A protein surface that sets exposed hydrocarbon among charged groups poses a difficult chemical problem: a binder must cover the nonpolar atoms while paying for any water it strips from the charges. The site considered here, on a carrier domain-containing protein from Planctomycetota, was such a surface, largely helical and rich in acidic residues. The binder was a nanobody. All structures and effects on binding came from computational prediction, and none was measured in a laboratory.

Target sequence: MDRTELSQMLLELVEDETGDKFSEISDDTDLRTGLRLDSLDMVSLILKIETRLSIKIESDELNGVTTVGRMLDLLQAKLDSCADRKAA

Starting nanobody: EVQLVESGGGLVKPGGSLRLSCAASGFTFSGSIMAWFRQAPGKEREFVSAINELGRTRYADSVKGRFTISRDNAKNSLYLQMNSLRAEDTAVYYCAAEVPGPHGGTTSYWGQGTLVTVSS

Predicted complex (target, then binder):
Amino acid sequence: MDRTELSQMLLELVEDETGDKFSEISDDTDLRTGLRLDSLDMVSLILKIETRLSIKIESDELNGVTTVGRMLDLLQAKLDSCADRKAA
Amino acid sequence: EVQLVESGGGLVKPGGSLRLSCAASGFTFSGSIMAWFRQAPGKEREFVSAINELGRTRYADSVKGRFTISRDNAKNSLYLQMNSLRAEDTAVYYCAAEVPGPHGGTTSYWGQGTLVTVSS
């Protein structure tokens, strides 16, 4: 799954949480303040991501993941690890 | 009217167990994400556990392996089984729900809280 597809998925899930449409999102956009997500919204978003991608995100992996760009980096890393194309 | 009512809190010794309950009404329980948060004196409210409509769960690292979240959609109830309790678990525990709106988005609802005290 490429970064553009992950970005689109993340945007869809955020819009489902907030009911807002975001016309301009960058990697530097803060997940909470820039997308207007409270702490329960963030937990819900992570659960939706885990469900959609069939991955598990540990709480310590979320340390310092405060922007859209860092979240996308984490998701790409998780998908690459989970796919494990070298071992399959 | 959305209502979330926690119960089951109390005083327990370290190593003991408690089961918290949250009775929900006023929304479609089976389609909502449910969660437990807690707030200790002088601290910010922190995430404990969550369960989505499909039964997928998340836990804070501090409670993983000791706490179990569950839901009973037939009874509109959320539960938290707390085992191997520690003094650090002392807090007011809040039931929370994300309720989908009819025109998109979600609204967050919170209960009044139930106090759990873990002390010798």

Residues were numbered sequentially along each chain, without an antibody numbering scheme. Each candidate was made from, and compared with, the best design so far, termed the reference. All changes were in the binder.

The first candidate combined A35L in CDR1 with R56N and R58D in CDR2. A35 had grazed target L40, while both arginines had packed against target L47 and hydrogen-bonded to the target backbone, with R58 also forming a salt bridge to target E50. Under these changes, predicted affinity fell sharply. L35 reached target L40 and V43, and N56 bonded to target T51, but both backbone bonds were lost. D58 paired with target K56 yet lay near target E50, a repulsion that may have contributed.

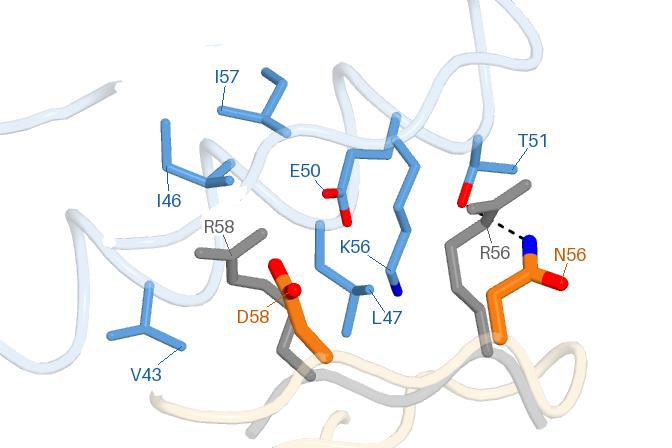
R58D and R56N near target L47, E50, T51 and K56, with old side chains in gray, new ones in orange and target residues in blue. These views use one predicted model apiece and draw its polar contacts as dashes; the description keeps to bonds found in a majority of the models.

L54P and R58K, both in CDR2, replaced a leucine that brushed target T51 and the arginine paired with target E50. Their effect was to reduce modelled binding. K58 kept the arginine's favorable contacts, but P54 had no stable partner, and backbone bonds to target K56 and D16 disappeared elsewhere. Proline may have distorted the loop, although neither change was tested alone.

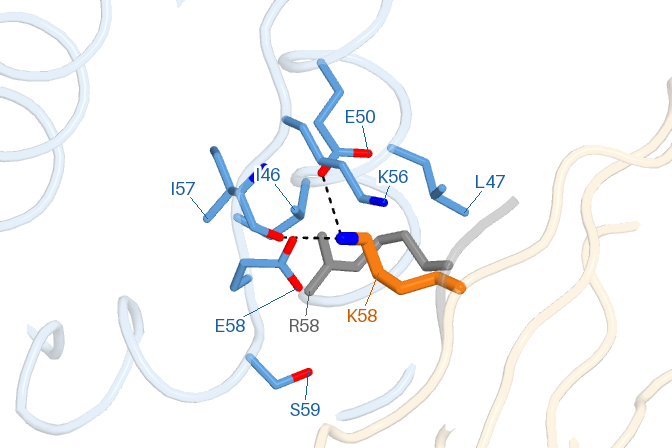
R58K beside target I46, L47, E50 and I57.

R56W exchanged the arginine that lay against target L47 and E50 and bonded to the backbone of target I55. Set against the reference, its computed affinity came out about even, and it was not retained. W56 rested on target E50 and T51, so its broad ring may have compensated for the lost bond.

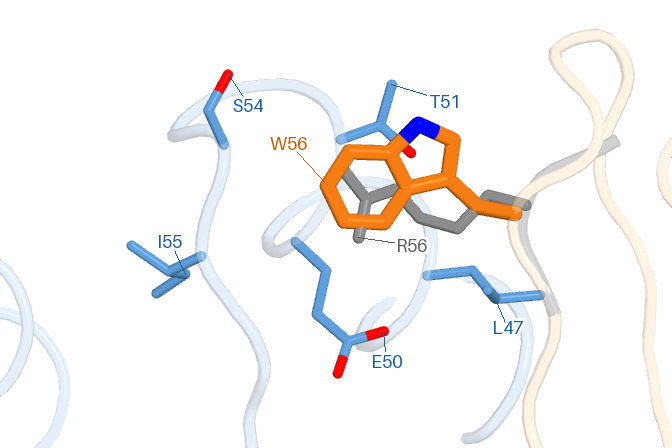
R56W with target L47, E50, T51 and I55.

R56K altered the same arginine, together with T106Y in CDR3, where threonine had hydrogen-bonded to the side chain and backbone of target E17. With this pair, expected affinity went down. K56 preserved the packing but not the bond to target I55. Y106 lay against target E17 and K48, with only its backbone still hydrogen-bonded. The lost polar contacts may have gone uncompensated, but the cost could not be assigned to either change.

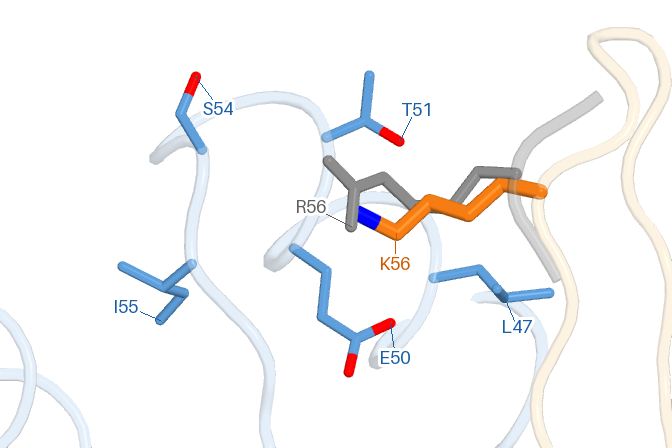
R56K facing target L47, E50 and I55.

The next candidate carried T57E in CDR2 with T106A and S108N in CDR3. T57 had bonded through its backbone to target K56, T106 had engaged target E17, and S108 had only skimmed target D38, L40 and D41. Together the changes strengthened predicted binding, and the candidate became the reference. E57 and A106 kept their backbone bonds, while N108 hydrogen-bonded to target D38 and D41 and packed against target L40. An amide reaches farther than a serine hydroxyl and can donate to carboxylates, making N108 a plausible but unproven source of the gain.

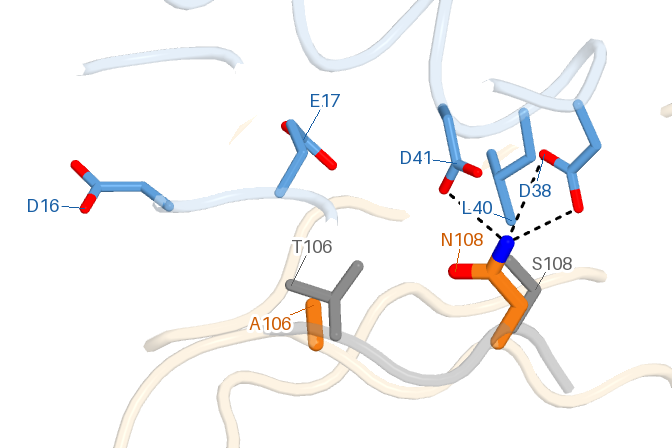
S108N and T106A near target E17, D38, L40 and D41.

R56P removed the CDR2 arginine that contacted target L47, E50 and I55. In modelled affinity, this variant came out far behind the reference. P56 made only glancing contact with target L47. Unlike tryptophan, proline offered little replacement surface, and it may also have constrained the backbone unfavorably.

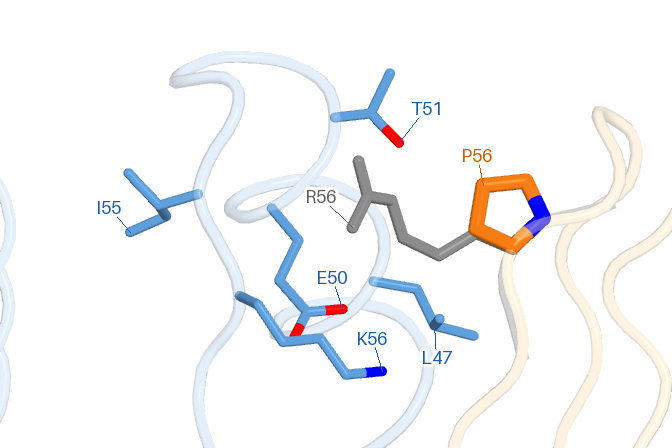
R56P opposite target L47, E50 and I55.

N52D and E57L were combined in CDR2. N52 had touched target L47 and hydrogen-bonded to target T51, and the E57 backbone had bonded to target K56. Under these changes, computed affinity declined. L57 retained the backbone bond, whereas D52 scarcely reached either of the asparagine's partners. That loosening was one possible cause, but an effect of L57 could not be excluded.

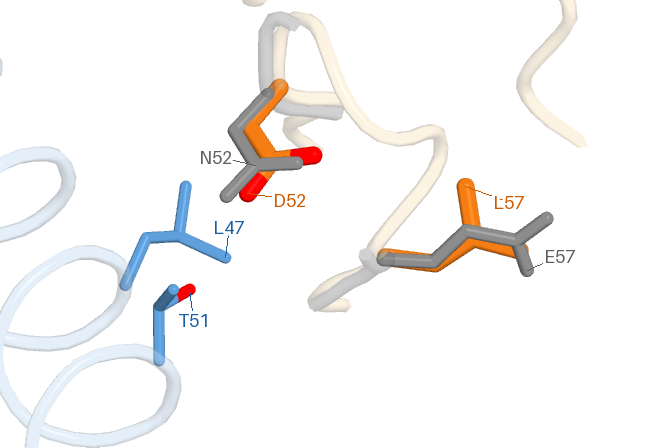
N52D and E57L, shown with target L47 and T51.

E98N replaced a CDR3 glutamate that bonded to target S44 but sat close to the acidic target residues E17 and D41. What this single change did was improve predicted binding, and it was carried forward. N98 kept the bond to target S44, added one to target E17 and packed against target L40 and S44. The likely reason was that a compact, neutral donor had replaced a carboxylate repelled by its neighbors.

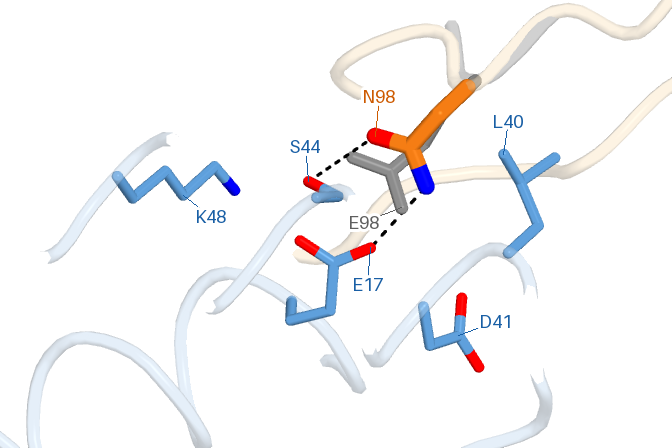
E98N among target E17, L40, D41 and S44.

N52Y in CDR2 was paired with G105R in CDR3. The asparagine had contacted target L47 and T51, and the glycine had shared a backbone hydrogen bond with target D16. The variant's expected affinity fell far short of the reference. Y52 retained only the packing on target L47, and R105 formed a salt bridge with target D20. CDR2 also lost contacts with target I46, I55 and K56, suggesting a shifted pose that the new ion pair could not offset.

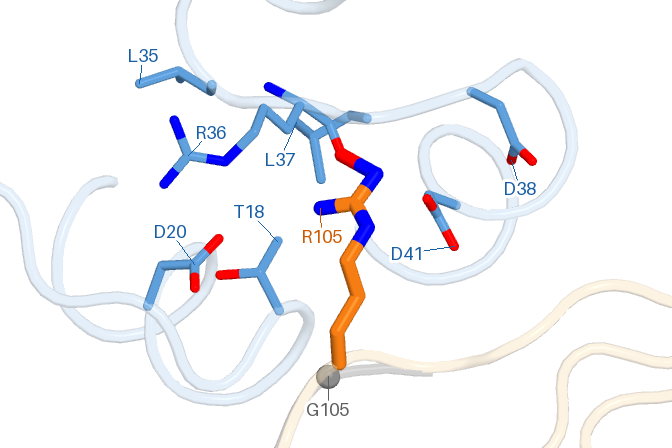
G105R near target T18, D20 and D38, with the old binder laid onto the new pose.

N52D was then examined alone, again replacing the amide that met target L47 and T51. Under this change, predicted affinity held roughly steady, and the reference was kept. D52 still lay against target L47, now joined by binder I33, but did not bond to target T51. That bond therefore seemed dispensable, and the earlier decline may have reflected E57L or the different background.

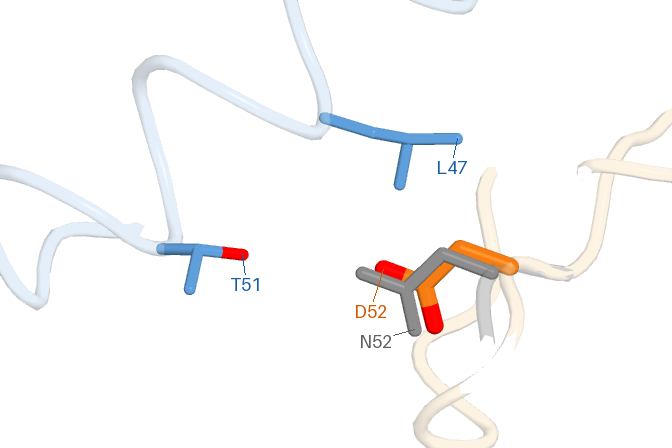
N52D beside target L47 and T51.

A35V in CDR1 and R58L in CDR2 replaced the alanine that grazed target L40 and the arginine that engaged target I46, L47, E50 and I57. Their effect was to boost modelled binding, and both entered the reference. V35 packed against target L40 and V43, and L58 against target E58. Binder R56 took over the salt bridge to target E50 and the bond to the backbone of target I57. Better nonpolar packing may have helped, as may removing a positive charge near target K56, but the contributions were not separated.

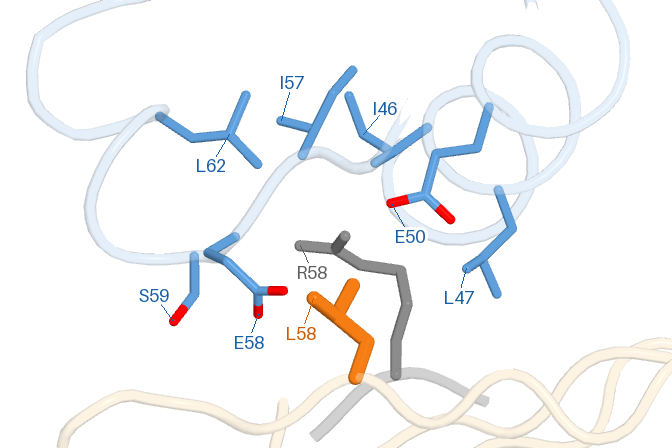
R58L with target L47, E50, I57 and E58.

G101R altered a CDR3 glycine that had no persistent target contact. Its computed affinity came out about level with the reference, and it was not adopted. R101 only brushed target D16, probably remaining too exposed to water for the opposite charges to matter.

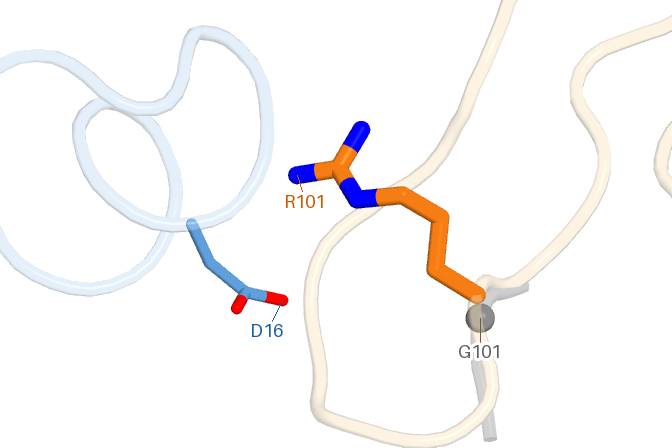
G101R near target D16.

Y59V in CDR2 accompanied N98R and N108A in CDR3. The Y59 backbone had bonded to target S59, N98 to target E17, S44 and K48, and N108 to target D41. With these changes, predicted affinity dropped steeply. R98 formed salt bridges with target E17 and D41, but V59 and A108 hardly touched the target, and binder V35 and L58 lost packing contacts. The new ion pairs apparently could not make up for the lost hydrogen bonds and close fit.

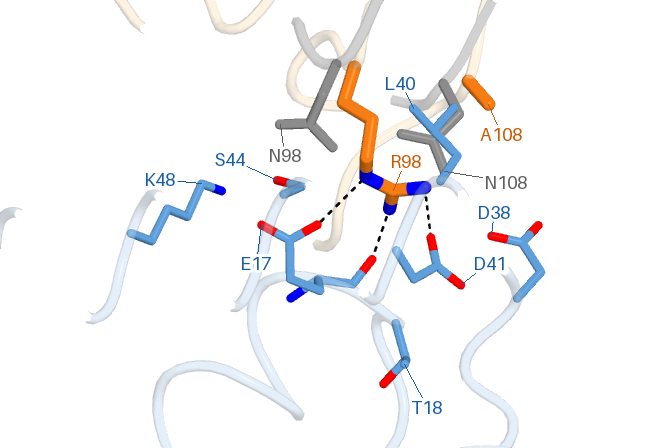
N98R and N108A among target E17, L40, D41, S44 and K48.

L58N and G105Y replaced the CDR2 leucine resting on target E58 and the CDR3 glycine that now only skimmed target D16. The pair weakened expected binding. N58 touched target L47 and bonded to target E50, and Y105 lay on target G19. Although other contacts appeared, binder R56 lost its links to target I57 and E58, so N58 may have disturbed its neighbor. The tyrosine's share remained unresolved.

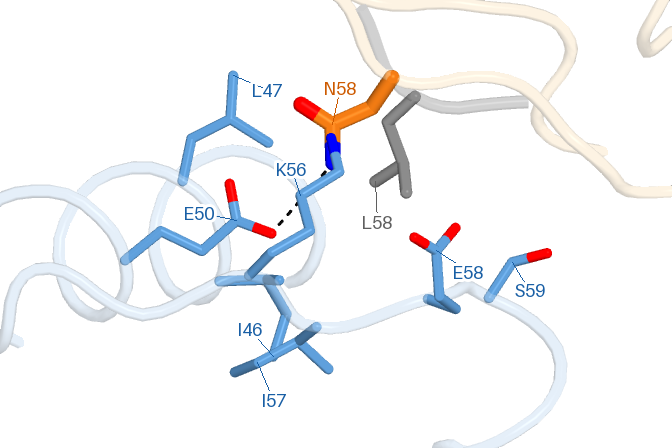
L58N facing target L47, E50, I57 and E58.

V35A, R56Y and N98R spanned all three CDRs. V35 had covered target L40 and V43, R56 had paired with target E50 and E58, and N98 had bonded to target E17, S44 and K48. Against the reference, modelled affinity came out far behind. A35 barely reached target L40, Y56 leaned on target T51, and R98 again paired with target E17 and D41. Binder I33 and A96 also lost packing, consistent with a poorer overall fit to which any of the changes could have contributed.

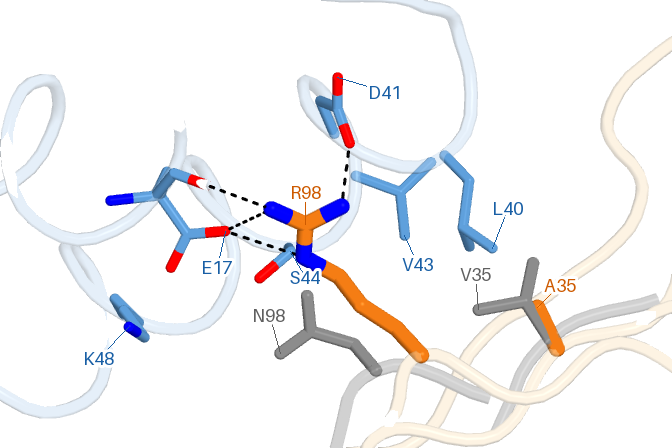
N98R and V35A with target E17, L40, D41, V43 and S44.

N98W and G105K, both in CDR3, replaced the asparagine held among target E17, S44 and K48 and the glycine beside target D16. Under these changes, predicted affinity was much lower. No reliable binding pose emerged, so contacts could not explain the result. Tryptophan may simply have been too bulky for this polar position.

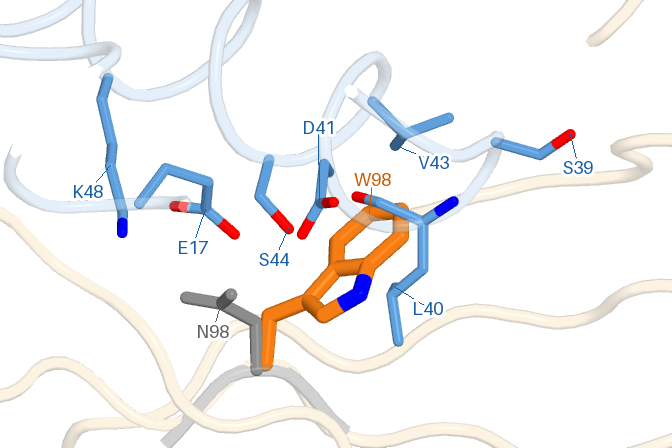
N98W near target E17, D41, S44 and K48, with the variant laid onto the earlier design's pose.

N52R in CDR2 and A96D in CDR3 changed residues that had packed against target L47 and L40, respectively. Their effect was to reduce computed binding severely. The binder's placement was again too uncertain for contacts to be assigned. Burying a carboxylate against leucine would be costly, although the arginine may also have interfered.

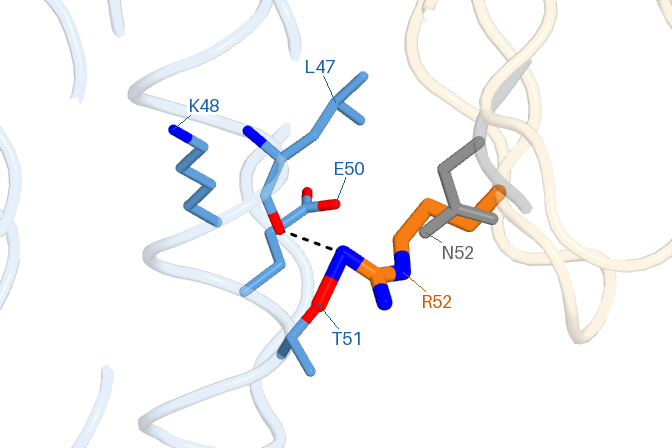
N52R beside target L47, K48, E50 and T51.

The best design overall carried A35V, T57E, R58L, E98N, T106A and S108N. It was predicted to bind far better than the starting nanobody, and its interface was modelled with confidence.

Final nanobody: EVQLVESGGGLVKPGGSLRLSCAASGFTFSGSIMVWFRQAPGKEREFVSAINELGRELYADSVKGRFTISRDNAKNSLYLQMNSLRAEDTAVYYCAANVPGPHGGATNYWGQGTLVTVSS

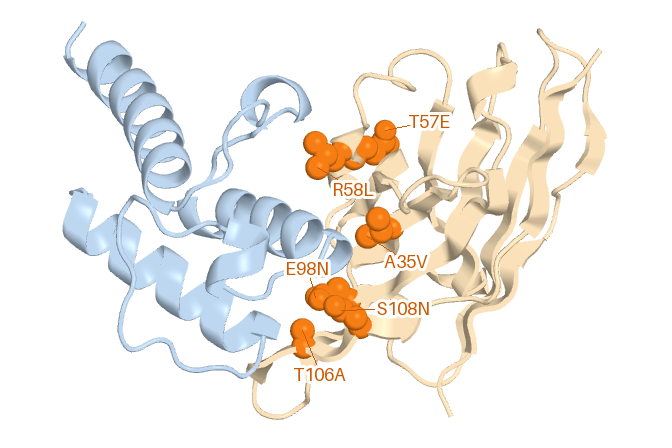
The final complex, with the target in pale blue, the binder in pale orange and side chains differing from the start as orange spheres.

Taken together, the predictions favored nonpolar cover for target L40, V43 and L47, supplied by binder I33, V35 and A96 and the framework aromatics F37, F47 and W110. Beside that patch, they favored compact, neutral hydrogen-bonding side chains at binder positions 98 and 108, facing target E17, D41 and S44. Asparagine at 98 was the only gain isolated by a single change. In CDR2, position 56 appeared to need a large side chain: tryptophan was tolerated early on, and arginine ultimately bridged target E50 and E58, with leucine alongside at binder position 58.

The predictions disfavored proline at binder position 56 and an acid at 98. With less certainty, because the changes came in combination, they also argued against acids at 58 and 96 and bulky residues at 98 and 105. Although the site was acidic, no candidate that introduced arginine or lysine improved predicted binding, even when new salt bridges formed.